Mutating a minibinder against a MarR family protein

The target was a MarR family protein from Actinoalloteichus: MDEARTPIGFWLRHLDQLIETGLDEALTAANVTRRQWQVLSLLRARPRDPAELLVELRPFATIVEAHTVLDDLRDRGWIDDEADHCAITADGVAVWSAAAEHAHEFRRATSDGITEEEYRTTLRVLRRMAGNIVERAVSPR

The starting design was a 67-residue minibinder: MSDEESEERRDIDTIIIILQIILIILKILINLFIENNGDGDSEEFRELLSLYYRVRRALRDAEERRR

The predicted pose of the binder on its target:
Amino acid sequence: MDEARTPIGFWLRHLDQLIETGLDEALTAANVTRRQWQVLSLLRARPRDPAELLVELRPFATIVEAHTVLDDLRDRGWIDDEADHCAITADGVAVWSAAAEHAHEFRRATSDGITEEEYRTTLRVLRRMAGNIVERAVSPR
Amino acid sequence: MSDEESEERRDIDTIIIILQIILIILKILINLFIENNGDGDSEEFRELLSLYYRVRRALRDAEERRR
Repeated sequence: MDEARTPIGFWLRHLDQLIETGLDEALTAANVTRRQWQVLSLLRARPRDPAELLVELRPFATIVEAHTVLDDLRDRGWIDDEADHCAITADGVAVWSAAAEHAHEFRRATSDGITEEEYRTTLRVLRRMAGNIVERAVSPR
Repeated sequence: MSDEESEERRDIDTIIIILQIILIILKILINLFIENNGDGDSEEFRELLSLYYRVRRALRDAEERRR
């Protein structure tokens, strides 16, 4: 049996789940979910068509879940999605800003005792590892 | 089931585990880009997203081969 289990895979799954749960809980103070805040964040950077948003959210949400998120944001008046053009509204920007304050508080708490250099190094290592593994695992295809 | 078939299945299972770990790493990195400063248009974000879809396709192919 040559099934390798790495300590890093366990910690990555565990950390990802802790962040998802904790950030979603922190965002309830602003009356948004993490998925809703992610849509607002994407649209704050620039408008998008709905097909583009579905592609960008696919790592985190099914197609049905993504449509539900968009419908709710529209119903609340936080996005405007006329004619294949989805854009954040002024009310949406205000909600995004309030949610960002809570998300920053969550991140500060989780980063207690961790320097900016350590954080940046961790991200760099993760990016490098992803690149190395993909180069070896996906190349034959 | 022959020994060759058993080894092939274990090799495929190992590939599946590795691809699942890669998807988690990519998910974490993409989350950070979306949530930090609206970097949704950066070249790095688009590269990470493209990579996510390629790995997801590779995982689906590996899962189909295991059957």

The binder's first helix lay along a greasy target surface around Leu12, Leu126 and Ile133 and reached a polar pocket at Arg34 and Gln38. Its second helix passed the target's Pro59 loop. All structures and binding outcomes here came from computer prediction, and none was measured. Throughout, the mutated residues are the binder's, and the partners they touch are the target's.

We began with Gln20Glu+Leu29Pro. Gln20 grazed Arg13, and Leu29 rested on Leu126 and Arg127. Following these mutations, predicted binding was reduced. Neither new residue held a contact, and proline probably also strained the first helix.

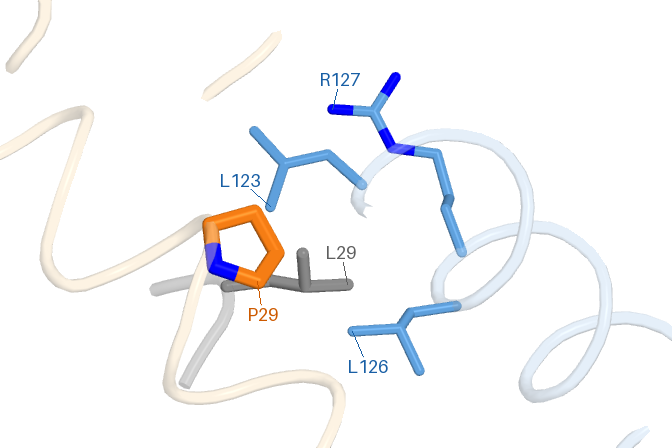
Leu29Pro beside target Leu123, Leu126 and Arg127, with the old side chain gray, the new one orange and target residues blue. Only one of the repeated predictions is pictured each time, with dashes for its possible hydrogen bonds; the text counts only contacts that most of the models share.

Next came Ile25Trp+Glu35Trp. Ile25 sat against Leu12 and Leu126, while Glu35 paired with Arg34, hydrogen-bonded to Gln38 and touched Trp37. Of the two designs, the working design was by far the better predicted binder. Trp25 shifted toward Ile8 and Gly9, and Trp35 toward Leu23 and Phe106. Bulk and the lost polar bonds may both have cost.

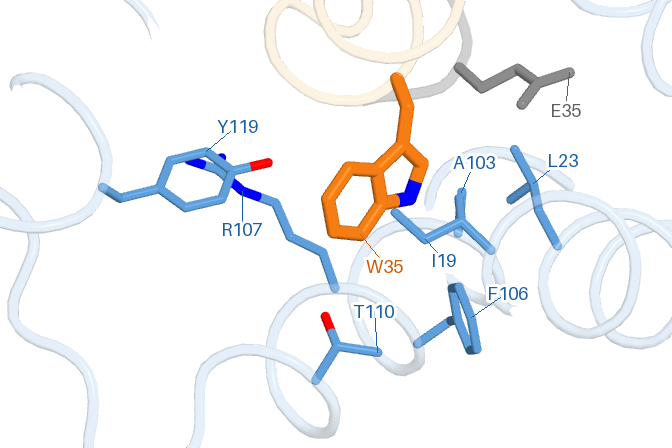
Glu35Trp near target Leu23, Phe106 and Arg107, with the old binder overlaid on the new pose.

Asp13Arg+Thr14Arg changed two residues with no lasting target contact. It was expected to leave the complex about as strong. The arginines found no partners either, which likely explains the indifference.

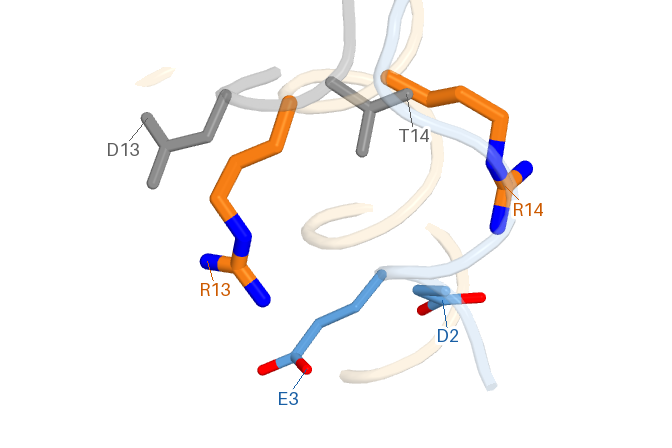
Asp13Arg+Thr14Arg with target Asp2 and Glu3.

In Leu19Met+Asp41Asn, the leucine had brushed Ala137, and the aspartate, in the binder's loop, had a salt bridge to Arg46. The pair had little effect on predicted binding. Both contacts disappeared, so that bridge seemed dispensable.

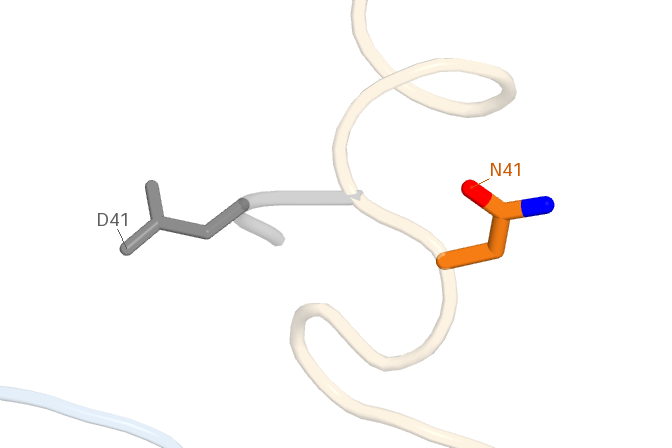
Asp41Asn, with the old binder overlaid on the new pose and no target residue near enough to draw.

Phe33His+Tyr52Met+Asp61Leu replaced rings lying on Arg127 and Pro59, respectively, and an aspartate away from the interface. Afterward, predicted binding was sharply reduced. The mutant had no reliable pose, so contacts could not explain why.

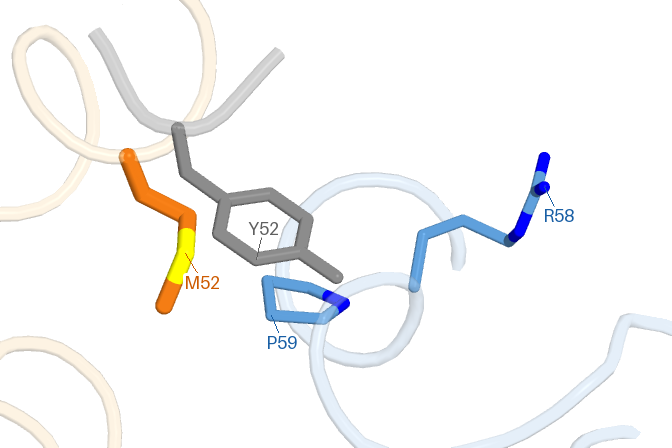
Tyr52Met with target Arg58 and Pro59.

Ile25Leu+Arg56Met revisited the residue against Leu12 and Leu126 and removed a positive charge near target Arg58. Neither mutant nor working design was the clearly better predicted binder. Leu25 kept both partners and added Ala130, as might suit a side chain of similar size. Met56 lost touch with the target.

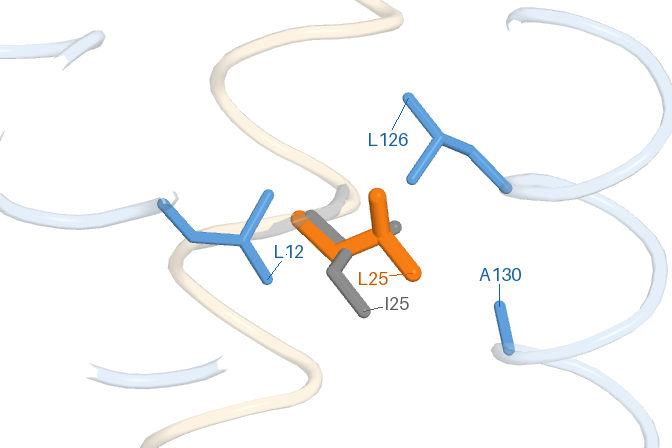
Ile25Leu among target Leu12, Leu126 and Ala130.

Then came Lys27Arg+Leu29Gln+Asp41Arg. Lys27 paired with Asp16 and lay on Phe60, Leu29 covered Leu126 and Arg127, and Asp41 paired with Arg46. The complex was expected to remain about as strong. Arg27 preserved the bridge and bonded to the Pro59 backbone, Gln29 only skimmed Arg127, and Arg41 had no partner. Either positive side chain apparently served at position 27.

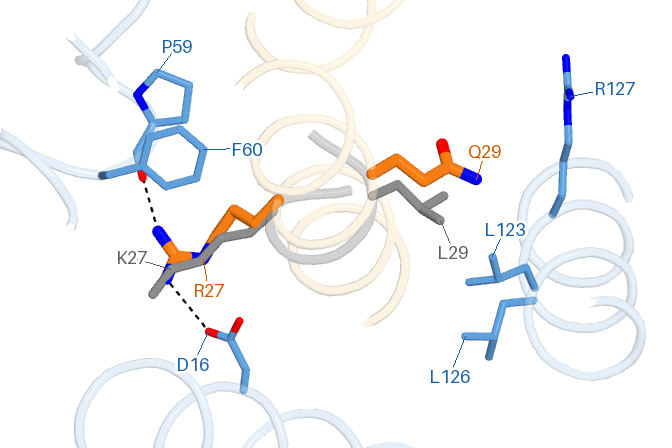
Lys27Arg+Leu29Gln near target Asp16, Pro59, Phe60 and Arg127.

Leu29Tyr+Arg56Asn again altered the leucine on Leu126 and Arg127 and the arginine near Arg58. It made little difference to predicted binding. Tyr29 lay on Leu123 and Arg127 and bonded to the Leu123 backbone, while Asn56 made no contact. Position 29 appeared to have room for varied neutral side chains.

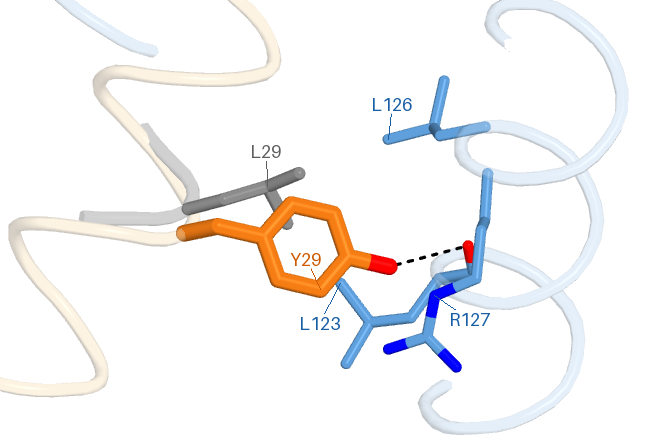
Leu29Tyr beside target Leu123, Leu126 and Arg127.

In Asn31Ser+Glu35Leu+Arg54Lys, the first two residues had hydrogen-bonded to Gln38, with Glu35 also bridging to Arg34, and Arg54 had grazed Val138. Following the change, predicted binding fell. Ser31 kept only Phe60, Leu35 leaned on Trp37 and Phe106, and Lys54 was free. Greasy contact seemed a poor trade for those polar bonds.

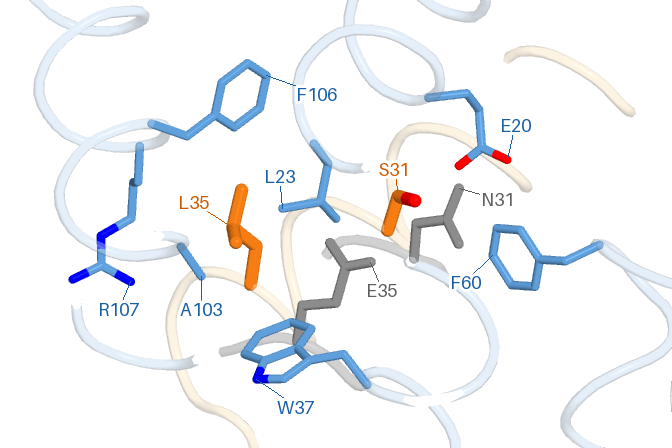
Asn31Ser+Glu35Leu near target Trp37, Phe60, Phe106 and Arg107.

Ile28Val+Glu35Arg shortened a residue resting on Asp16 and reversed the charge facing Arg34. The working design was much the better predicted binder. The mutant's placement was uncertain, so repulsion from Arg34 remained only a plausible guess.

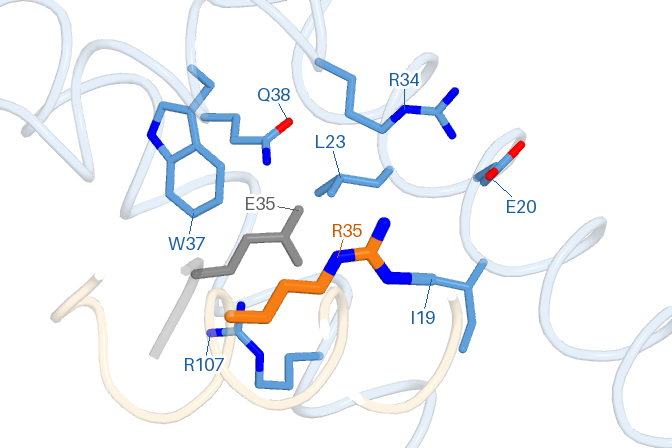
Glu35Arg with target Arg34, Trp37, Gln38 and Arg107.

Ile34Trp+Arg54Ile changed a residue nestled among Gln38, Leu42 and Phe60, and the arginine at the edge of Val138. It was expected to weaken the complex greatly. Ile54 touched nothing. Trp34 kept the old partners and reached Leu57, but binder Glu35 lost Gln38, suggesting that the large ring crowded the pocket.

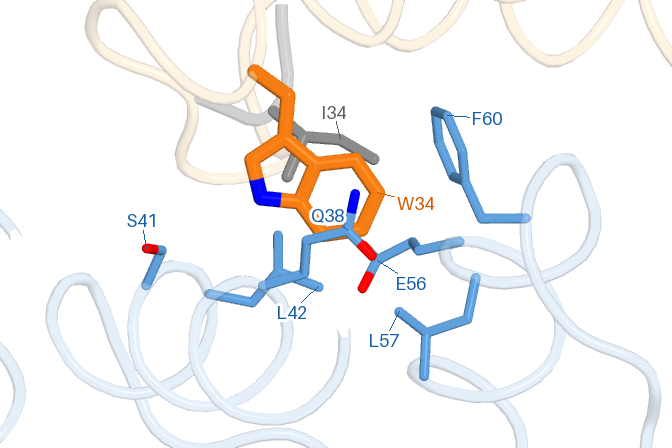
Ile34Trp among target Gln38, Leu42, Leu57 and Phe60.

In Leu29Arg+Arg46Phe+Leu49His, Leu29 had covered Leu126 and Arg127, binder Arg46 had been near the target's own Arg46, and Leu49 had touched Glu56 and Pro59. The combination weakened predicted binding. Phe46 made no contact, and His49 kept its partners. Arg29 put like charge beside Arg127, and binder Lys27 lost its bridge to Asp16; either could have contributed.

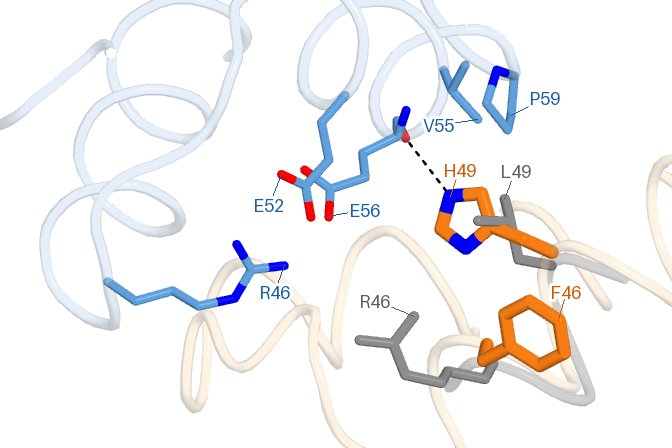
Arg46Phe+Leu49His near target Arg46, Glu56 and Pro59.

Ile18Asn+Tyr52Trp altered residues lying on Ile133 and Pro59, respectively. Following these mutations, predicted binding was enhanced, and both entered the working design. Asn18 stayed on Ile133, while Trp52 spanned Arg58 as well as Pro59. The broader ring may have helped, though neither mutation was tested alone.

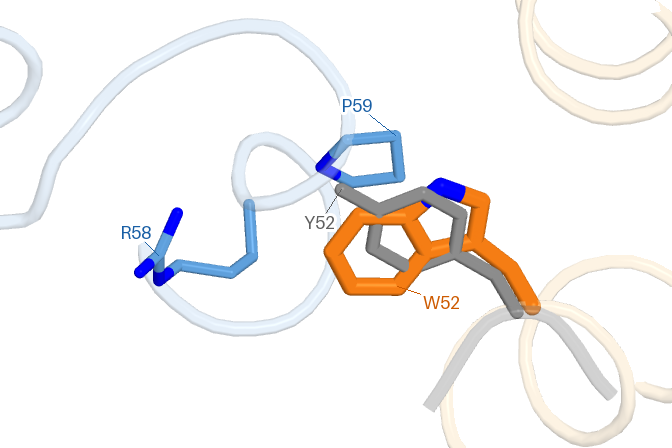
Tyr52Trp against target Arg58 and Pro59.

On that background came Ile17Leu+Asn31Lys+Glu35Ile. Ile17 had no partner, Asn31 and Glu35 bonded to Gln38, and Glu35 now bridged to Arg107 as well as Arg34. The working design was the better predicted binder. Leu17 stayed free, Lys31 turned to Asp16 and Glu20, and Ile35 touched Leu23 and Arg107. The new salt bridges apparently could not replace the original network.

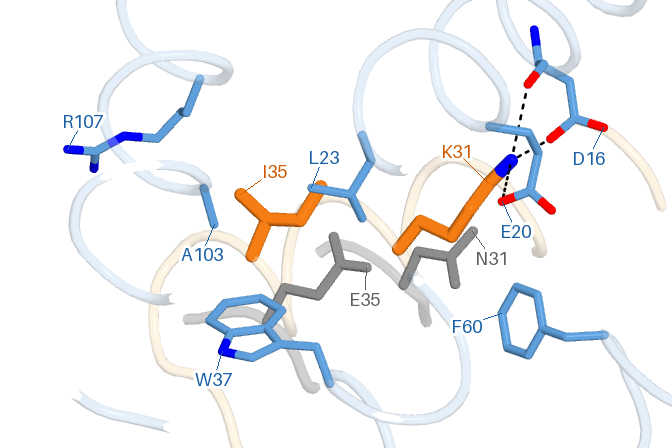
Asn31Lys+Glu35Ile near target Asp16, Glu20, Leu23 and Arg107.

Glu35Asp+Tyr53His shortened the acid in that network and replaced a tyrosine that lay on Val55 and Arg58 and bonded to the Val55 backbone. It was expected to weaken the complex. His53 kept the backbone bond with less packing. Asp35 held Arg34 but lost Gln38 and Arg107, so reach probably mattered alongside charge.

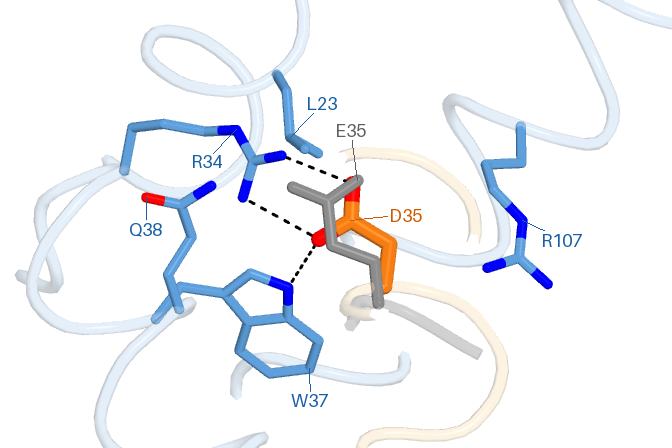
Glu35Asp with target Arg34, Trp37, Gln38 and Arg107.

In Ile24Gly+Asn31Phe+Glu44Asn, the old residues had touched Leu12 and Arg13, bonded to Gln38, and paired with Arg127, respectively. The mutations greatly weakened predicted binding. Gly24 and Asn44 hardly reached the target, and Phe31 packed near Trp37 without the hydrogen bond. Glycine may also have loosened the helix.

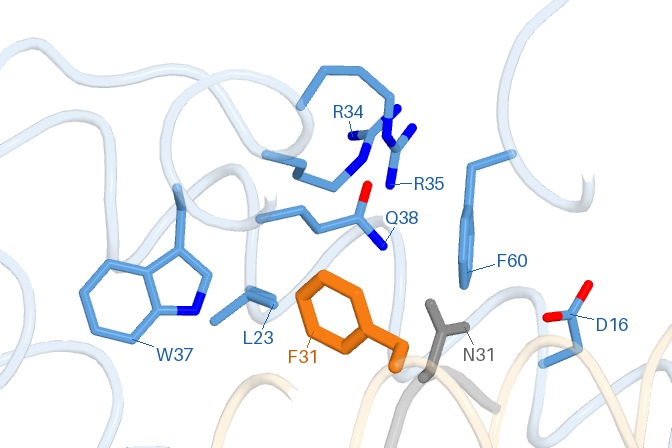
Asn31Phe among target Leu23, Trp37, Gln38 and Phe60.

Ile22Ala+Ile24Thr+Gly40Val changed residues on Ala130 and Ile133, on Leu12 and Arg13, and in the loop just touching Arg48, respectively. Following this, predicted binding was enhanced, and all three were kept. Ala22 and Thr24 retained their partners, while Val40 met Leu42 and made a backbone hydrogen bond to Arg48. Binder Ile21 gained Ile133, and Ile25 gained Met129 and Ala130. Smaller side chains perhaps let the helix settle closer, but the credit could not be divided.

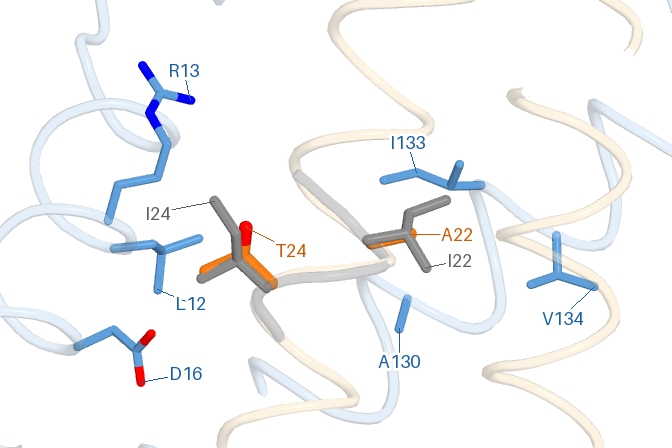
Ile22Ala+Ile24Thr near target Leu12, Arg13, Ala130 and Ile133.

The best design, predicted with a confident interface and better binding than the start, carried Ile18Asn+Ile22Ala+Ile24Thr+Gly40Val+Tyr52Trp: MSDEESEERRDIDTIIINLQIALTILKILINLFIENNGDVDSEEFRELLSLWYRVRRALRDAEERRR

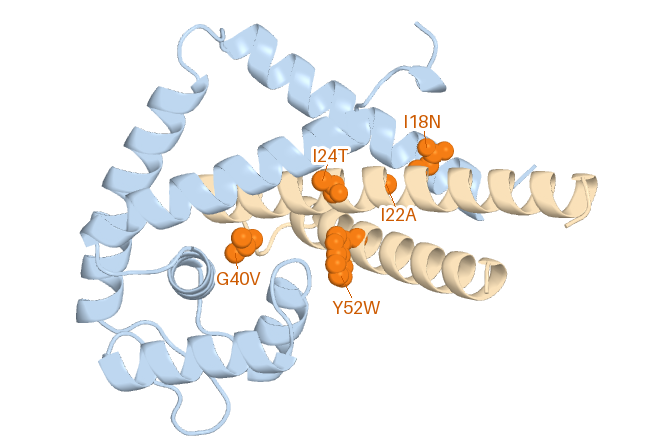
The final complex, with the target pale blue, the binder pale orange and the changed side chains as orange spheres.

So what did this target want? Since mutations always came in groups, each preference is an inference. The predictions favored binder Asn31 and Glu35 in the polar pocket at target Arg34 and Gln38; every mutant that replaced either fared worse. They favored medium aliphatic side chains at binder positions 25 and 34, small ones at 22 and 24, valine at 40, and a broad aromatic at 52 over target Arg58 and Pro59. Lysine or arginine at binder position 27 suited target Asp16, while positions 13, 14, 41 and 56 seemed forgiving. They argued against tryptophan at 25, 34 or 35, proline or glycine within the first helix, and positive charge at 29 or 35, facing the target's arginines.